User: Which surface of the target does this minibinder cover? The target is the exodeoxyribonuclease 7 small subunit from Planctomycetota, and the binder has 93 residues.

Target sequence: MAKKTRKQAEDDSSEPLRFEEAASELESIIDRLEEGDIPLEESLEAYGRGRALLTRCRSILDAAATEIAEVELDADASDAGEDA

Starting binder: SEAIKAIMKLVRLVQQFESLLNQLYEAIADPNAPAEKIYKLQGQIVEKKQEVGDALRELREKYGGVLEGYEKLHRIMERMARVLFRKAAMKLQ

Co-folded model of the target and the binder:
Amino acid sequence: MAKKTRKQAEDDSSEPLRFEEAASELESIIDRLEEGDIPLEESLEAYGRGRALLTRCRSILDAAATEIAEVELDADASDAGEDA
Amino acid sequence: SEAIKAIMKLVRLVQQFESLLNQLYEAIADPNAPAEKIYKLQGQIVEKKQEVGDALRELREKYGGVLEGYEKLHRIMERMARVLFRKAAMKLQ
């Protein structure tokens, strides 16, 4: 883990770094949970906060993947007059 | 095309992995959940982890940008699964 403290001013409302910020916060929660000394109830509470971050990370990537798929559909639509 | 199918398969597999993690979390939190349910979910998570990894390796050669994000997410999800397996053991003794 390189750095535990983040500058909040760098990640205001721009949102191009939202994935990395959410992933970094999630990794911090996981780091704590991997230590193994946390009681089950407290662990589930902290893990629950991590669930929201995981969903955010996945949704950001899914949107990017969908955009790529749409570009590929454009390519398919434009090849109606190709070599065949 | 083949690329679209592979990308959408990865999207679906990652969603399924997340869903299984959430289900195991809820089972650990549920005082009435039978141990058999936890064991079944753990087995499904191990399978899904492998499926996501295989899909990522298939795509690495072709689509590095979005793949980089999913590779990081996959490593995070593997760690979350390991955390949940340890907490399941605490619940089951």

Model: It covers a long, mostly helical face where leucines, isoleucines and alanines lie among charged side chains. The binder meets it mainly with helices 1 and 3. Every structure and outcome here is computed, and none rests on a binding measurement. Each candidate is built from, and compared with, the best design so far, called the template.

User: What happens with Tyr25Met and Tyr70Leu together?

Model: Predicted affinity is far lower. In the template, binder Tyr25 lies against target Leu44, Tyr47, Gly48 and Arg51 and hydrogen bonds to the Leu44 backbone, while binder Tyr70 hydrogen bonds to target Leu61 and Asp62. The candidate cannot be placed reliably on the target, so its contacts are unknown. Losing an aromatic ring may matter, but this pair does not show which substitution is responsible.

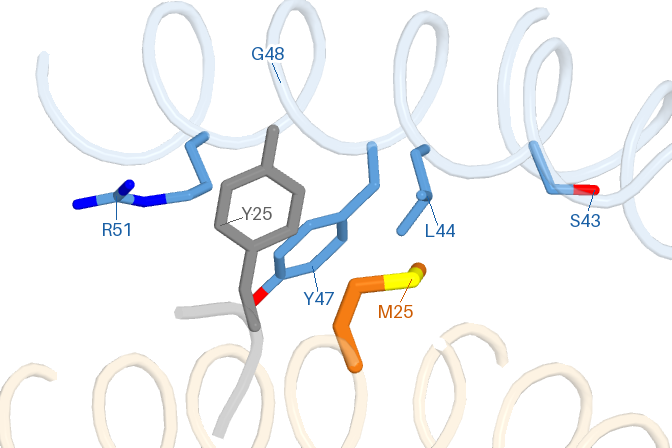
Tyr25Met is shown with the old side chain in gray, the new one in orange, and target residues including Leu44, Tyr47 and Arg51 in blue. These views use one predicted model apiece and draw its polar contacts as dashes; the description keeps to bonds found in a majority of the models.

User: What about Ile4Ala?

Model: The modelled interaction gets stronger, and this candidate becomes the template. Near the start of helix 1, isoleucine touches target Ala69, Glu72 and Leu73, and alanine keeps Ala69 and Leu73. Binder Ala3 now meets Glu72, and the distant binder Arg86 gains a salt bridge to target Asp37. A smaller side chain may let this end of the helix settle more comfortably.

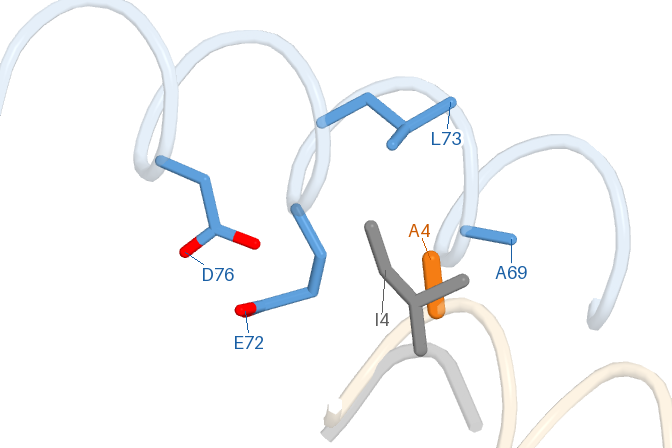
Ile4Ala is shown beside target Ala69, Glu72, Leu73 and Asp76.

User: How do Tyr25Trp and Ile76Tyr fare?

Model: The pair is expected to hurt. Tryptophan keeps the contacts of binder Tyr25. On helix 3, Tyr76 retains isoleucine's contacts with target Leu26 and Glu27, adds Ala23 and Ile30, and hydrogen bonds to Glu27. Elsewhere, however, the binder loses contacts with target Cys57, Asp37 and Leu40, so the added bulk may shift how it sits.

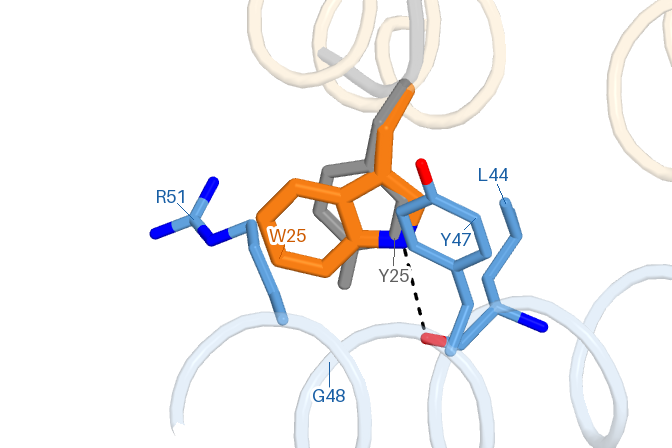
Tyr25Trp appears with target Leu44, Tyr47, Gly48 and Arg51.

User: And Arg86Tyr?

Model: Predicted affinity is about the same, so the template stays. The arginine, late in helix 3, hydrogen bonds to the backbone of target Glu34 and pairs with Asp37, whereas tyrosine makes no lasting contact. Those polar links apparently contribute little, perhaps because water competes for them.

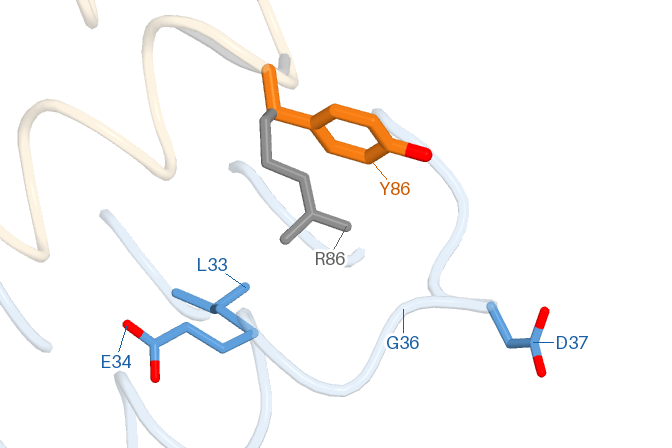
Arg86Tyr is drawn near target Leu33, Glu34, Gly36 and Asp37.

User: What does Glu18Leu do?

Model: The modelled interaction gets much weaker. From helix 1, binder Glu18 rests against target Leu54, hydrogen bonds to Thr55 and forms a salt bridge with Arg58. With leucine, no dependable arrangement of the complex emerges. Leucine can supply nonpolar contact but no charge, which suggests that this site needs a partner for Arg58.

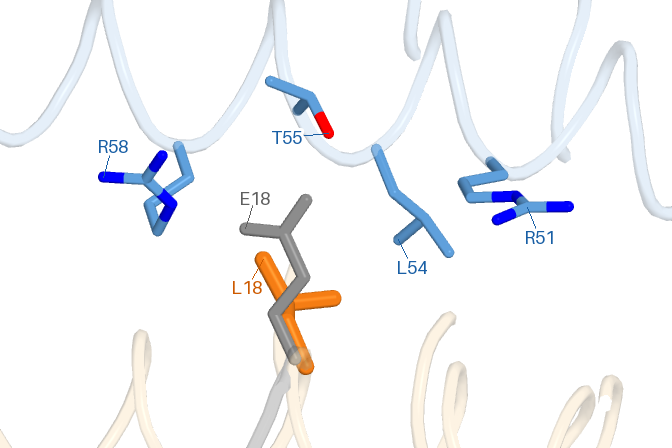
Glu18Leu is shown among target Arg51, Leu54, Thr55 and Arg58.

User: What about Gly65Ile with Lys87Leu?

Model: Predicted affinity is far higher, and both substitutions join Ala4 in the template. In the binder loop before helix 3, Gly65 has no stable contact, while isoleucine reaches target Glu72. On helix 3, Leu87 gives up lysine's hydrogen bonds to target Ser43 and the Ile38 backbone but stays against Leu40 and Ser43. Binder Val66 and Leu73 lose touch with target Ile68 and Cys57, respectively.

Isoleucine may steady the loop, and leucine may suit the nonpolar Leu40 better than a charged side chain does. Since they arrive together, neither can take the credit alone.

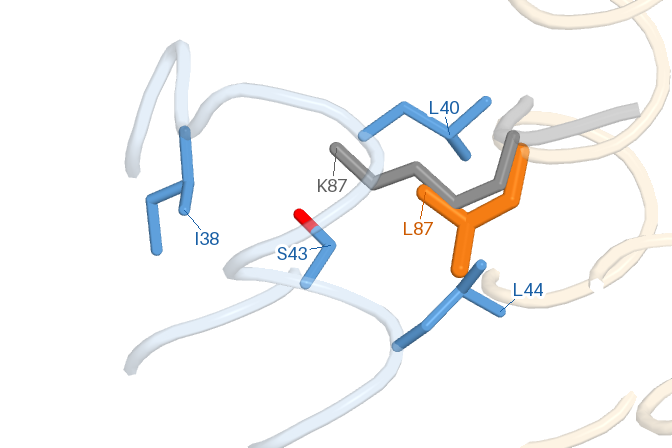
Lys87Leu appears beside target Ile38, Leu40, Ser43 and Leu44.

User: How do Met8Gln and Ile76Arg compare with that template?

Model: The modelled interaction is essentially unchanged. Binder Met8 touches target Ala69, and glutamine lets go. Arg76 keeps target Leu26, reaches Ile30 and forms a salt bridge with Glu27, while binder Lys72 loses its bridge to Glu20. Gains and losses may cancel, or may all be small.

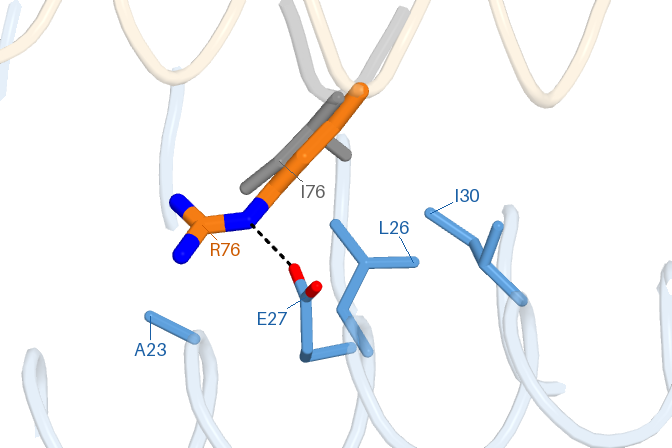
Ile76Arg is drawn with target Ala23, Leu26, Glu27 and Ile30.

User: And Asp54Glu with Glu78Lys?

Model: Predicted affinity holds level. These binder positions, on helices 2 and 3, have no persistent target contact before or after, which probably explains why even a charge reversal is tolerated. Binder Ser1 gains contact with target Asp76, to no evident benefit.

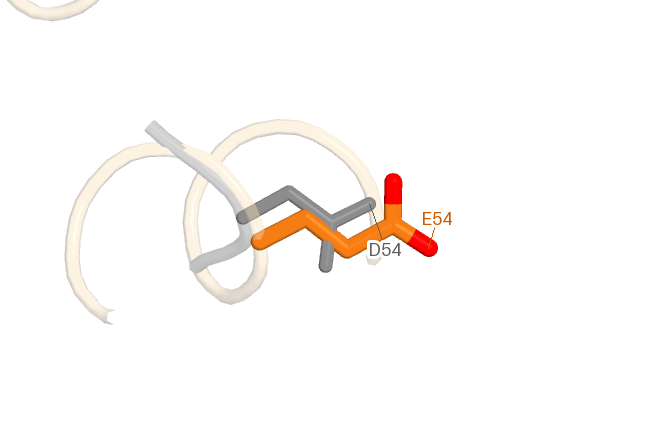
Asp54Glu is shown with no target residue near enough to draw.

User: What does Ile76Tyr do alone?

Model: It is expected neither to help nor to hurt. Tyrosine again adds target Ala23, Ile30 and a hydrogen bond to Glu27, while binder Lys72 loses its bridge to Glu20. This points toward Tyr25Trp as the trouble in the earlier pair, although the template has changed in between.

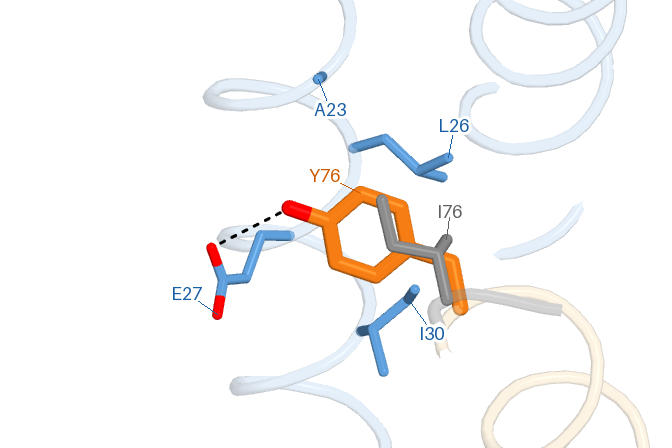
Ile76Tyr appears among target Ala23, Leu26, Glu27 and Ile30.

User: What about Val14Met and Arg86Met?

Model: Predicted affinity hardly moves. Binder Val14 sits against target Arg58, which methionine only grazes. In this template binder Arg86 merely brushes target Leu33, Glu34 and Gly36, and Met86 is similarly loose, so there seems little to lose there. Binder Leu73 regains target Cys57.

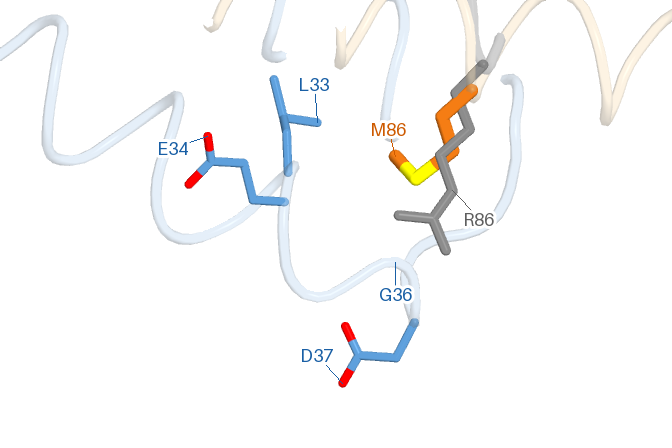
Arg86Met is shown near target Leu33, Glu34, Gly36 and Asp37.

User: How about Tyr25Phe with Tyr70Thr?

Model: The modelled interaction stays about as strong. Phenylalanine covers the same target residues as binder Tyr25, without the hydrogen bond to Leu44. Thr70 loses the hydrogen bonds to target Leu61 and Asp62 and the contact with Ala65, and only skims Leu61. Neither tyrosine's hydrogen bonds seem essential. By inference, the earlier Tyr25Met and Tyr70Leu candidate more likely suffers from losing the ring at position 25.

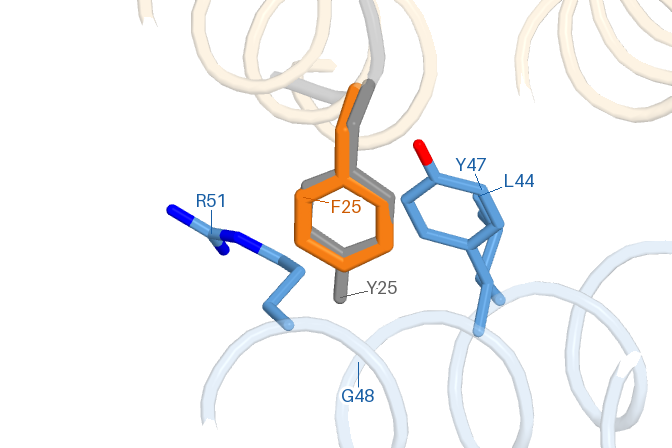
Tyr25Phe is drawn against target Leu44, Tyr47, Gly48 and Arg51.

User: What happens with Glu18Leu and Leu87Lys?

Model: Together they are expected to hurt badly. Binder Leu18 still touches target Leu54 and Arg58, but loses the salt bridge and the hydrogen bond to Thr55. Lys87 recovers its hydrogen bonds to target Ile38 and Ser43 but leaves Leu40. Helix 1 also sheds contacts with target Leu44, Gly48 and Arg51, though others form elsewhere. Glu18Leu is damaging alone, so the cost of restoring lysine remains unclear.

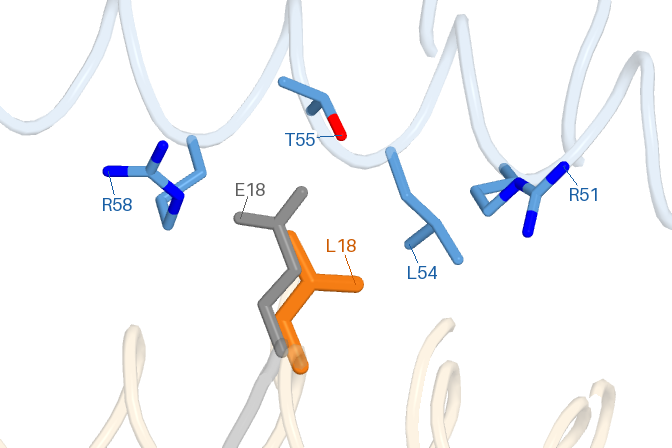
Glu18Leu appears with target Arg51, Leu54, Thr55 and Arg58.

User: And Arg57Lys?

Model: Predicted affinity is much the same. This substitution keeps the positive charge on binder helix 2, and neither side chain has a steady hold on the target.

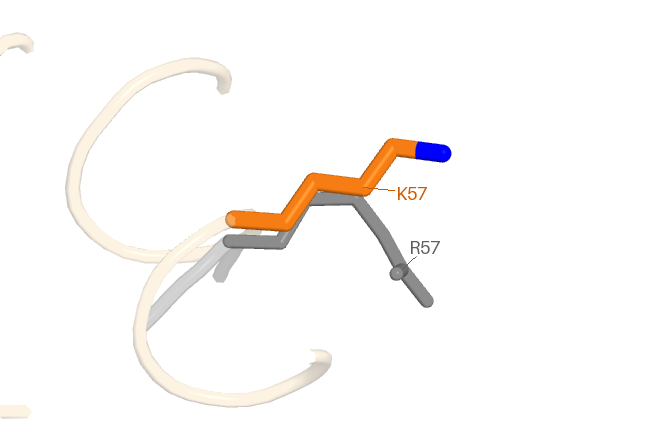
Arg57Lys is drawn with no target residue close enough to include.

User: What about Arg86Met by itself?

Model: It leaves the modelled interaction about where it is. Arginine's glancing contacts with target Leu33, Glu34 and Gly36 give way to a faint one with Leu33. As with tyrosine, the result suggests that binder position 86 carries little of the interface.

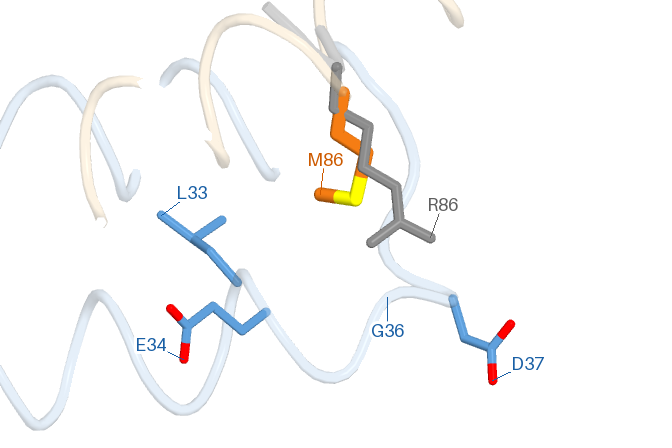
Arg86Met appears beside target Leu33, Glu34, Gly36 and Asp37.

User: How does Lys72Phe fare?

Model: There is no clear change in predicted affinity. Early in helix 3, the binder trades a salt bridge to target Glu20 for ring contacts with Phe19, Ala23 and Glu27. Binder Ile76 gains target Ile30, while binder Leu73 loses Leu54. Charge pairing and nonpolar contact may be worth about the same here.

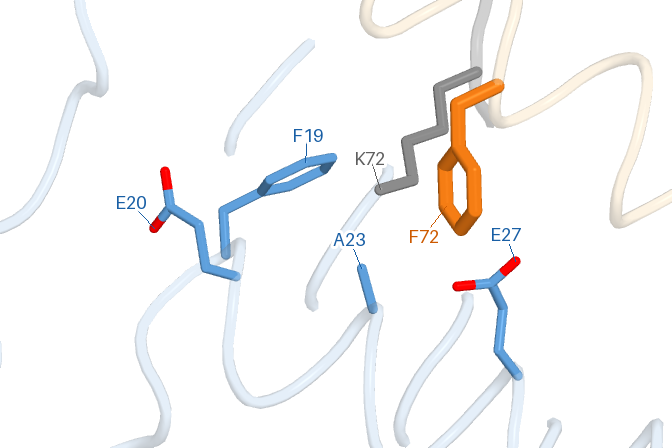
Lys72Phe is shown with target Phe19, Glu20, Ala23 and Glu27.

User: And Arg79Lys?

Model: The expected effect is neutral. Binder Arg79 touches target Ile30 and forms salt bridges with Glu27, Asp31 and Glu34. Lysine keeps the bridges to Glu27 and Asp31, and binder Arg82 takes over the one to Glu34. Either positive side chain appears to suit this acidic patch.

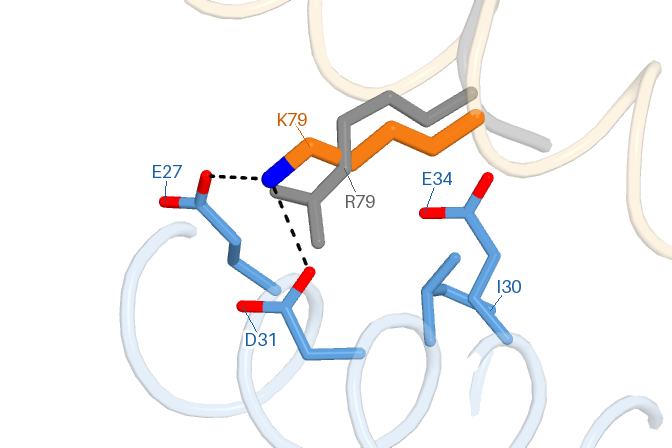
Arg79Lys is drawn near target Glu27, Ile30, Asp31 and Glu34.

User: What does Glu18Asp do?

Model: Predicted affinity stays about level. The shorter aspartate loses target Leu54 and the hydrogen bond to Thr55 but preserves the salt bridge with Arg58. Nearby, binder Gln15 loses its hydrogen bond to target Asp62. Set beside Glu18Leu, this suggests that negative charge is what matters most at binder position 18.

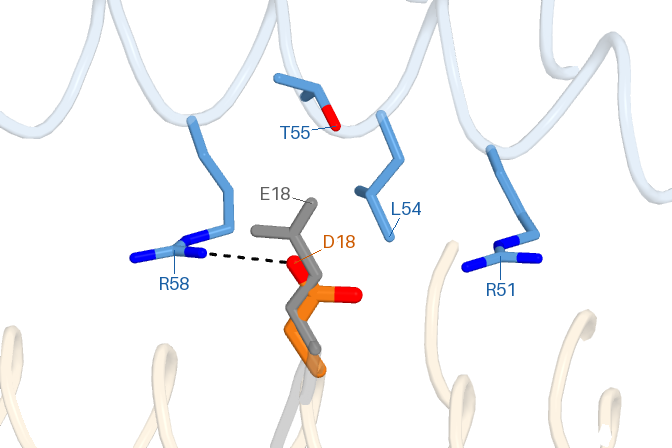
Glu18Asp appears among target Arg51, Leu54, Thr55 and Arg58.

User: What about Asn22Asp?

Model: The modelled interaction is about equally strong. On binder helix 1, a hydrogen bond to target Arg51 becomes a salt bridge. Binder Glu26 already pairs with that arginine, which may leave little to gain from more charge.

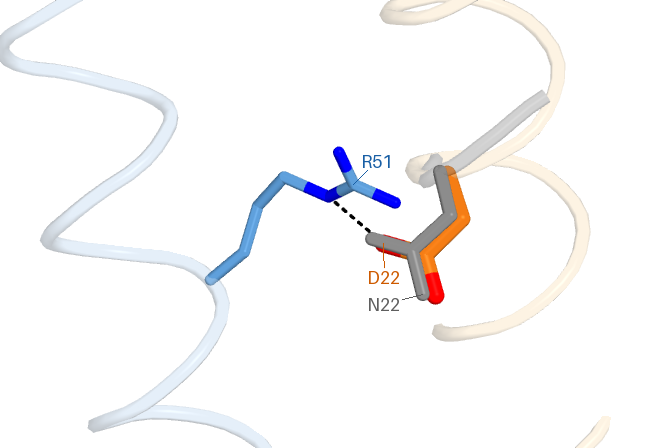
Asn22Asp is shown beside target Arg51.

User: And Ile7Pro with Lys91Arg?

Model: Predicted affinity shows no real shift. Binder Ile7 lies against target Ala65, Ile68 and Ala69, and proline gives up those contacts, while binder Ala4 moves from Ala69 and Leu73 to Glu72. At the far end, Arg91 rests on target Leu40, which lysine scarcely reaches. Proline usually disturbs a helix, and the contacts do not clearly explain why the pair is tolerated.

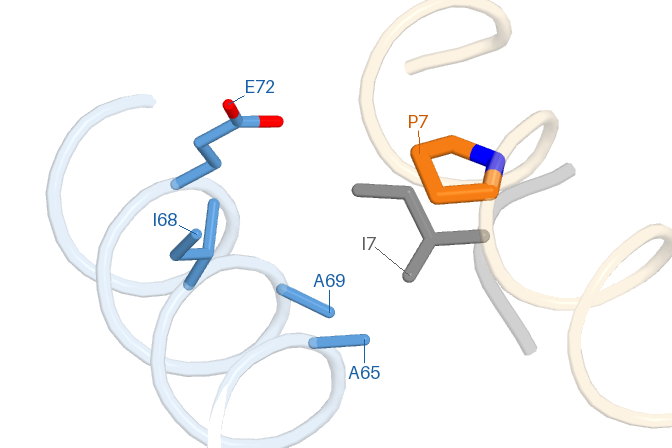
Ile7Pro is drawn with target Ala65, Ile68, Ala69 and Glu72.

User: Which candidate is best overall?

Model: It is the template carrying Ile4Ala, Gly65Ile and Lys87Leu, with no other substitution carried forward. Its predicted affinity is far higher than the starting binder's, and its interface is modelled with confidence.

Final binder: SEAAKAIMKLVRLVQQFESLLNQLYEAIADPNAPAEKIYKLQGQIVEKKQEVGDALRELREKYGIVLEGYEKLHRIMERMARVLFRLAAMKLQ

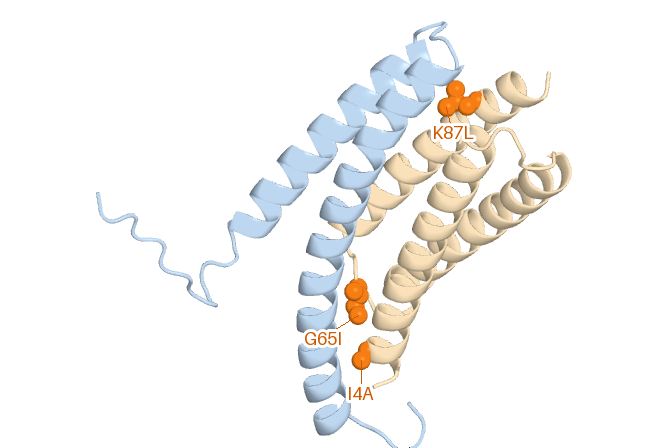
The whole final complex is shown with the target in pale blue, the binder in pale orange and the side chains that differ from the start as orange spheres.

User: What does this target want from a binder?

Model: On helix 1, the predictions favor an acidic side chain at position 18, facing target Arg58, and tyrosine or phenylalanine at 25, against target Leu44 and Tyr47. They prefer alanine to isoleucine at 4. They also favor isoleucine at 65 and leucine at 87, taken as a pair, beside target Glu72 and Leu40.

On helix 3, either arginine or lysine at 79 suits the target's acidic patch. Binder Leu73, Met77, Met80, Val83 and Leu84 cover nonpolar surface, although no substitution tests them. Positions 72, 76 and 86 accept varied chemistry, and extra contacts alone do not ensure higher predicted affinity.

The clearest thing to avoid is replacing the acid at 18 with a nonpolar residue such as leucine. Methionine and tryptophan at 25 also look unfavorable, though that inference rests on paired substitutions.